User: Here are a target, a head-tail adaptor protein from Bacillaceae, and an 82-residue minibinder. How does the binder sit?

Target: MMYLRQGKSSVEIGELRTKIDICVEGTEIDRKNGIQKTVYNSILTTRAKVIGESGKAFLGADRELHQVRKRVFLRKRRNLQLTEKHFIRLEDGYVYKIYSLNEYDVMFNELLLQRIEQ

Starting binder: SVEYLFDFIFKIIDHGNPAYAEDALDVLKEIGEMVKDNPEFMQAIAESKMLVKKMVKGDKEAKEKLAKILKKMVAELLKKNQ

Model: All structures and outcomes here are computed, with nothing measured experimentally. The binder leans on its first two helices and the loop between them. Its Phe8 and Tyr20 pack around target Ile13 and Leu16, while its Phe10 reaches target Met2 and Leu4. On helix 2, binder Asp23 hydrogen-bonds to target Thr46 and the backbone of Arg47, and binder Asp26 and Glu30 face target Arg75, Arg77 and Arg78.

User: What does the binder edit p.Glu30Arg do?

Model: Predicted affinity decreases. Glu30 forms a salt bridge with target Arg75 and a hydrogen bond to the backbone of Arg78, whereas the variant has no reliable pose. Another positive charge among these arginines probably brings repulsion. The starting design remains the current lead.

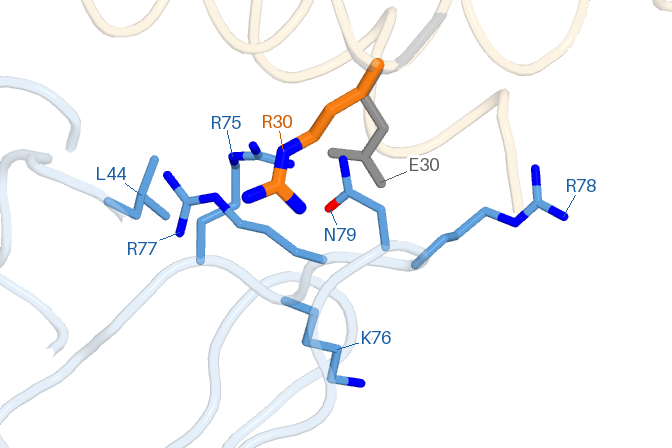
p.Glu30Arg overlaid on the earlier pose near target Arg75 and Arg78, with the old side chain gray, the new one orange and target residues blue. Each close-up shows one of several predicted models, with close polar atoms joined by dashes; the text goes by what most predictions agree on, which may be fewer bonds.

User: And p.Glu30Phe?

Model: Computed binding goes down, again with an uncertain placement, so Glu30 stays. Phenylalanine is neutral, which suggests that repulsion is not the whole story: both replacements remove the carboxylate that pairs with target Arg75.

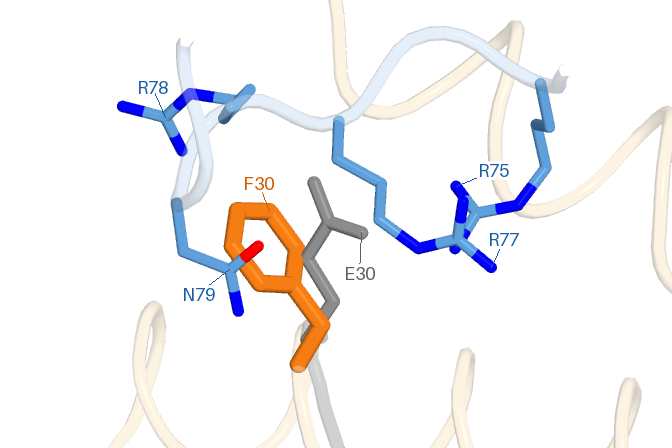
p.Glu30Phe overlaid on the earlier pose beside target Arg75, Arg77 and Arg78.

User: What about p.Val74Ala, in helix 4?

Model: Predicted affinity increases, making this the current lead. Val74 has no consistent target contact, but Ala74 packs against target Leu4, and binder Asp7 now touches target Met107. The smaller side chain may let the target's N-terminal segment settle closer.

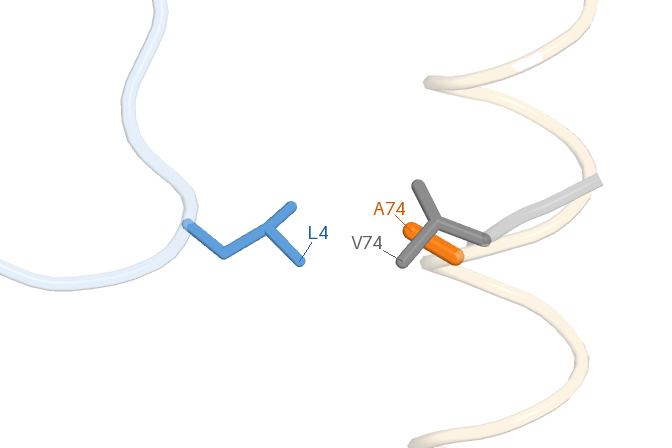
p.Val74Ala with target Leu4.

User: How does p.Phe10Met + p.Asp26Pro fare?

Model: Computed binding goes down sharply, and neither edit is kept. In the lead, Phe10 packs on target Met2 and Leu4, and Asp26 forms salt bridges with target Arg75 and Arg77. The variant cannot be placed with confidence. Proline removes a charge and tends to break helices, making it a plausible cause, but this step cannot separate the edits.

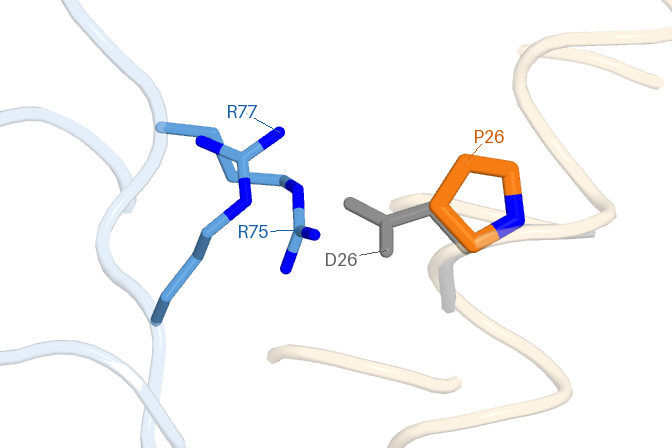
p.Asp26Pro overlaid on the earlier pose beside target Arg75 and Arg77.

User: What happens with p.Phe10Thr + p.Lys11Gln?

Model: Predicted affinity decreases, so the lead stands. Threonine offers less nonpolar surface than the ring lying against target Met2 and Leu4, and glutamine shortens the chain that Lys11 rests on target Ile13 and Met107. Either could matter, and no dependable pose emerges to tell which.

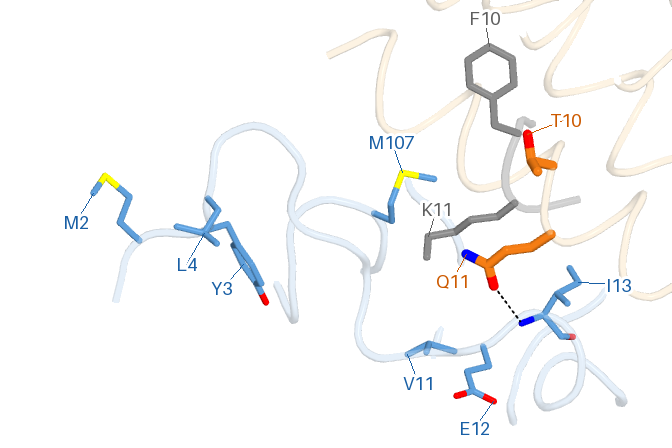
p.Phe10Thr + p.Lys11Gln near target Met2, Leu4, Ile13 and Met107.

User: And p.Glu3Arg + p.Phe8Tyr, both in helix 1?

Model: Computed binding goes up, and both edits enter the current lead. Tyr8 keeps the packing of Phe8 on target Ile13, Leu16, Arg75 and Phe108. Glu3 had a salt bridge with target Arg5, while Arg3 has no steady partner. Binder Ile12 gains contact with target Ile13, and binder Phe6 and Ala74 let go of target Leu4. These shifts do not clearly explain the gain or assign it to either edit.

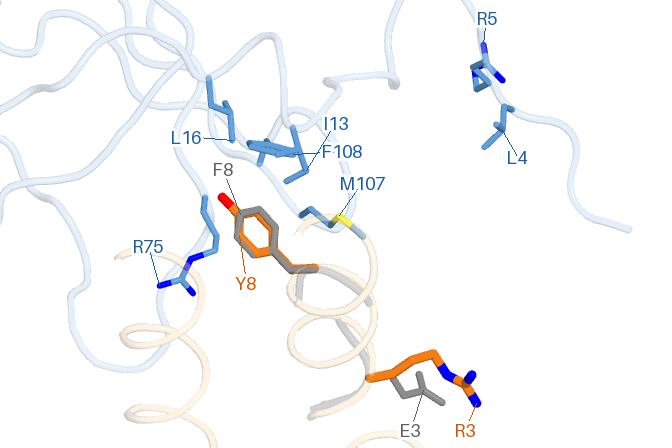
p.Glu3Arg + p.Phe8Tyr with target Arg5, Ile13, Leu16, Arg75 and Phe108.

User: What does p.Phe41Tyr do in helix 3?

Model: Predicted affinity increases, and Tyr41 joins the current lead. Neither ring makes lasting contact with the target, so the interface offers no explanation. The added hydroxyl might act through the binder's own fold.

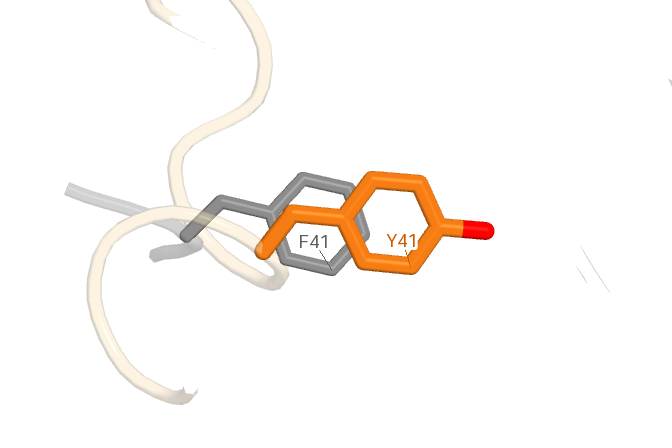
p.Phe41Tyr, with no target residue close enough to be drawn.

User: And p.Lys53Met, in the same helix?

Model: There is a large decrease in predicted affinity, so Lys53 stays. Neither side chain steadily touches the target, and the new salt bridge between binder Asp23 and target Arg75 does not account for a loss. Removing a charge may disturb the binder itself.

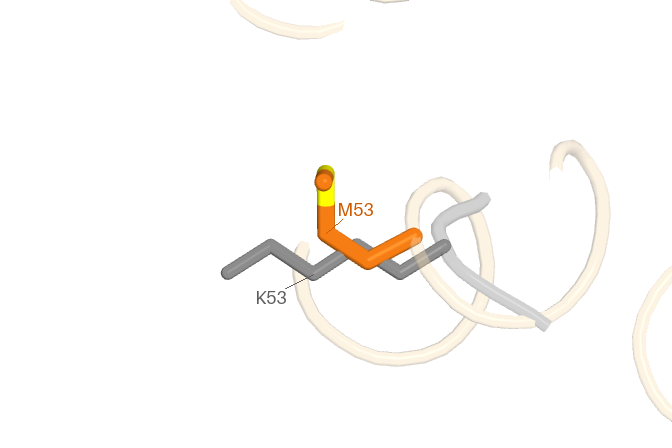
p.Lys53Met, with no target residue near enough to show.

User: What comes of p.Tyr4Arg + p.Phe10Asp?

Model: Computed binding goes down steeply, and the pair is dropped. In this lead, Tyr4 packs on target Lys76 and Arg78, while Phe10 no longer has a steady target contact. The variant's pose is unresolved. Arg4 could be repelled by those basic residues, and Asp10 could destabilize helix 1, but their shares are unknown.

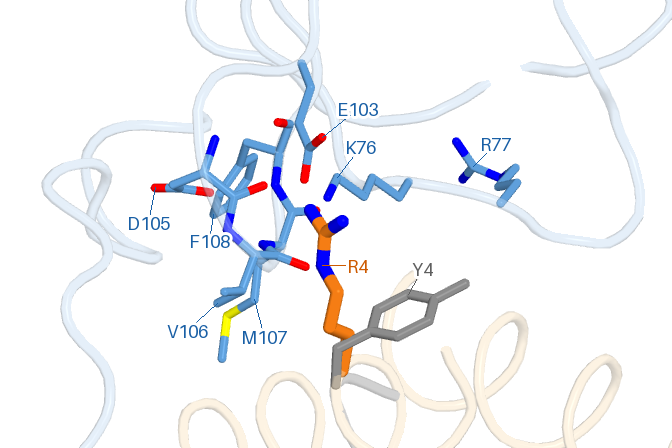
p.Tyr4Arg overlaid on the earlier pose near target Lys76, Arg77 and Val106.

User: How about p.Asp14Trp + p.Glu33Asn?

Model: Predicted affinity decreases greatly, leaving the lead unchanged. Asp14 has no regular target partner here, whereas Glu33 hydrogen-bonds to target Asn79. Asparagine is shorter and neutral, and tryptophan adds considerable bulk. With no trustworthy pose, neither can be singled out.

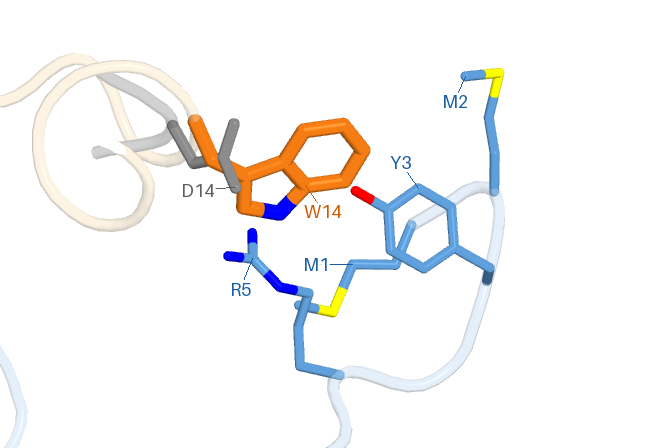
p.Asp14Trp overlaid on the earlier pose near target Met1, Met2, Tyr3 and Arg5.

User: What does p.Arg3Glu do, restoring the starting residue?

Model: Computed binding goes down by a wide margin, so Arg3 stays. Neither residue holds a target contact in this background, but neighbouring Tyr4 shifts from target Lys76 and Arg78 to Val106. Position 3 may therefore influence how the start of helix 1 lies. This isolated edit supports a role for Arg3, while the contribution of Tyr8's hydroxyl remains unknown.

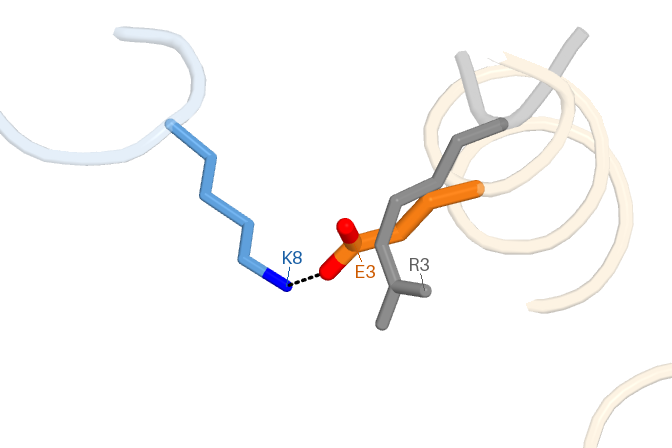
p.Arg3Glu with target Lys8.

User: And p.Lys11Val?

Model: Predicted affinity decreases markedly, and the lead keeps Lys11. Its long chain packs across target Ile13 and Met107, whereas the valine variant has no well-defined pose. Valine is nonpolar but short and less comfortable in a helix. Reach may matter, which would also fit the earlier glutamine variant.

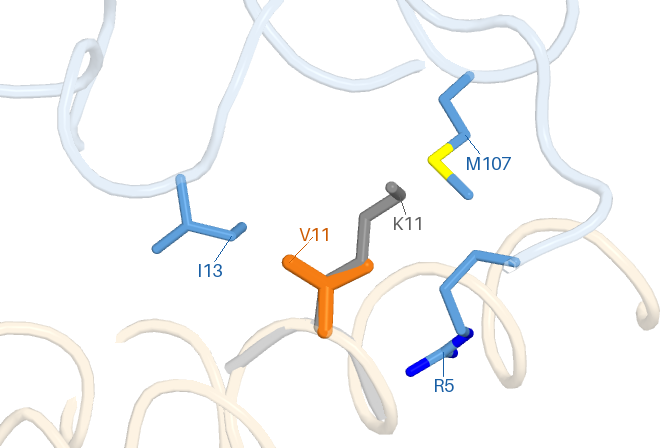
p.Lys11Val overlaid on the earlier pose beside target Ile13 and Met107.

User: What about p.Glu33Gln?

Model: A steep fall in computed binding follows, and Glu33 is retained. It hydrogen-bonds to target Asn79, and although glutamine is similar in size and can also form hydrogen bonds, the variant's placement is unreliable. The negative charge probably matters beside this basic loop. The earlier asparagine edit removes it too.

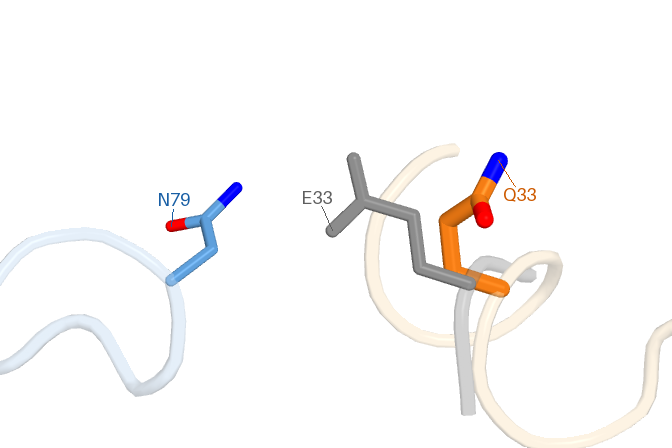
p.Glu33Gln with target Asn79.

User: How does p.Tyr4Phe compare?

Model: Computed binding goes down heavily, so Tyr4 remains. It lies against target Lys76 and Arg78, and removing just its hydroxyl leaves no convincing pose. A polar tip may suit these charged neighbours, though no specific hydrogen bond is seen to explain it.

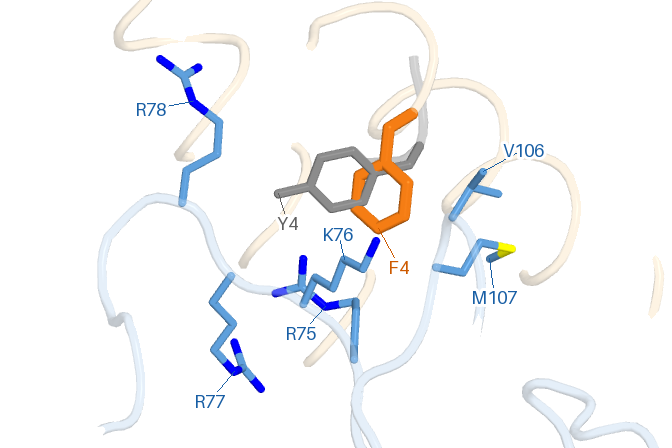
p.Tyr4Phe near target Lys76, Arg78, Val106 and Met107.

User: What does p.Ala19Ile do in the loop?

Model: Predicted affinity increases, and the variant becomes the current lead. Ala19 makes a backbone hydrogen bond to target Arg47, whereas Ile19 packs against that residue, plausibly using the nonpolar stretch of its side chain. Binder His15 gains contact with target Gly14, and binder Asp23 gains a hydrogen bond to the backbone of target Arg47. The salt bridge from binder Glu22 to target Lys19 is lost.

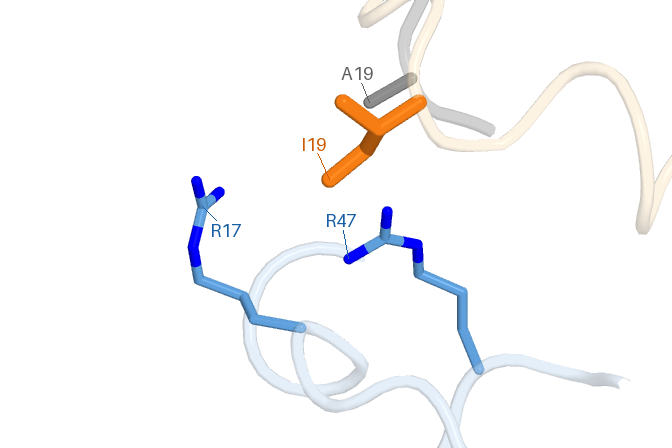
p.Ala19Ile with target Arg17 and Arg47.

User: And p.Tyr4Trp + p.Met34Asp?

Model: Computed binding goes down, and neither edit is carried forward. Trp4 packs on target Val106 and Met107 instead of Lys76 and Arg78, while Asp34 replaces methionine's packing on target Arg78 with a salt bridge. Binder Asp7 gains target Met107 and binder Asp23 pairs with target Arg77, but packing is lost from binder Tyr8, Lys11 and Asp23 to target Met107, Ile13 and Arg47, respectively. The new salt bridges apparently do not compensate, though the responsible edit is unclear.

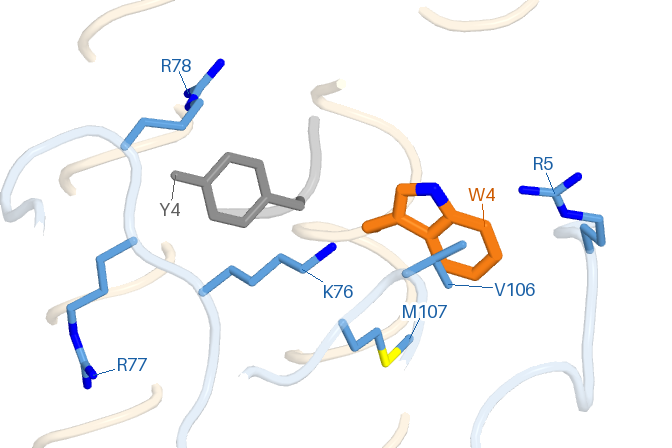
p.Tyr4Trp with target Lys76, Arg78, Val106 and Met107.

User: What happens with p.Asp23Trp?

Model: Predicted affinity decreases drastically, so Asp23 stays. It fits against target Thr46 and Arg47, hydrogen-bonding to the former and to the latter's backbone. The tryptophan variant yields no credible pose, probably because a bulky ring cannot reproduce that close polar fit.

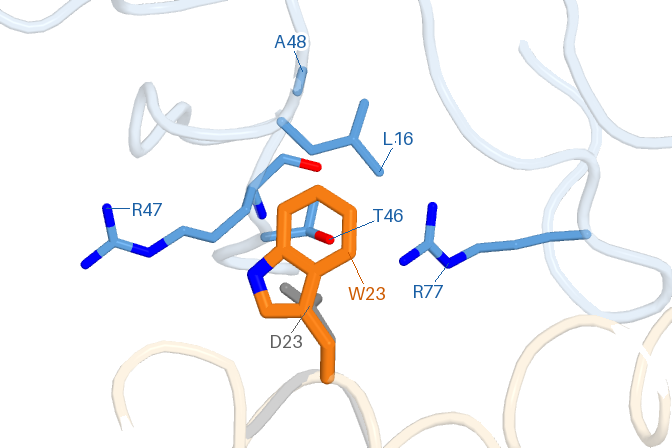
p.Asp23Trp overlaid on the earlier pose beside target Thr46 and Arg47.

User: How about p.Val27His?

Model: Computed binding goes down a long way, and the lead keeps Val27. Both residues pack on target Arg75, and histidine even adds a hydrogen bond to it, so the contacts alone do not explain the loss. A larger, polar ring may fit poorly beside an arginine already engaged by binder Asp26 and Glu30.

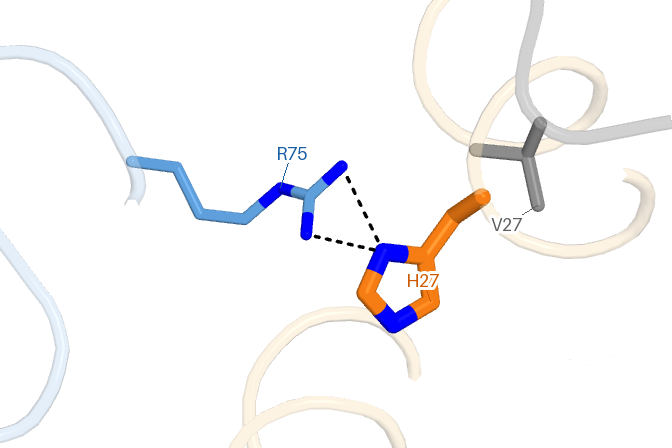
p.Val27His with target Arg75.

User: And p.Asp23Glu?

Model: Predicted affinity decreases, and the edit is set aside. Glutamate keeps the packing and hydrogen bonds with target Thr46 and Arg47, and binder Glu30 gains contact with target Arg77. Since nothing obvious is lost, the cause is uncertain, but the longer chain may be strained or more costly to hold still. Together with the tryptophan result, this suggests a site suited to a short acid.

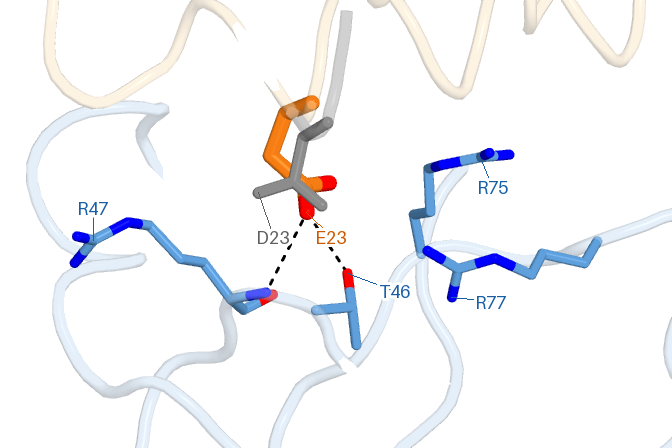
p.Asp23Glu with target Thr46, Arg47, Arg75 and Arg77.

User: Which design is best overall, and what does this target want?

Model: The best carries p.Glu3Arg + p.Phe8Tyr + p.Ala19Ile + p.Phe41Tyr + p.Val74Ala. Its predicted affinity is far above that of the starting design, and its interface is modelled with confidence.

Final binder: SVRYLFDYIFKIIDHGNPIYAEDALDVLKEIGEMVKDNPEYMQAIAESKMLVKKMVKGDKEAKEKLAKILKKMAAELLKKNQ

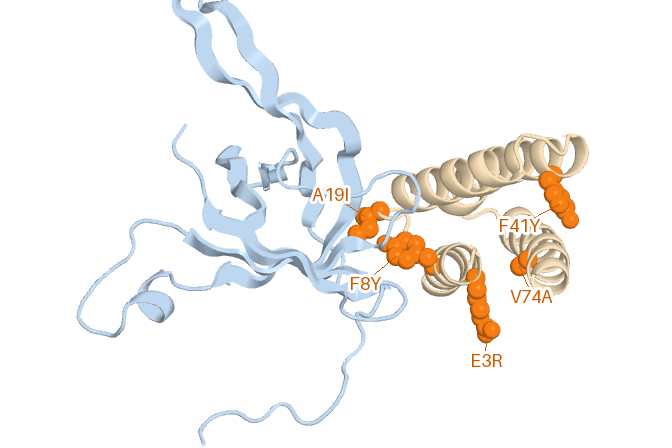
The whole final complex, with the target pale blue, the binder pale orange and the side chains that differ from the start shown as orange spheres.

The predictions favor a binder that covers a nonpolar patch and meets the basic loop beside it with acids. Binder Tyr8 and Tyr20 supply aromatic packing around target Ile13 and Leu16, with the long chain of binder Lys11 spanning target Ile13 and Met107. Binder Tyr4, hydroxyl included, suits target Lys76 and Arg78, and a larger nonpolar residue than alanine, Ile19, suits target Arg47.

Along helix 2, they favor the short Asp23 at target Thr46 and Arg47, the compact Val27 against target Arg75, and the negative charges of Glu30 and Glu33 toward target Arg75 through Asn79. Binder Asp26 and Met34 complete that face, though neither is changed alone. Away from steady contacts, the predictions prefer binder Arg3, Tyr41, Lys53 and Ala74, for less certain reasons.

They argue against removing the helix 2 charges, enlarging binder positions 23 or 27, or shortening Lys11. An extra hydrogen bond or salt bridge does not by itself raise predicted affinity against this target.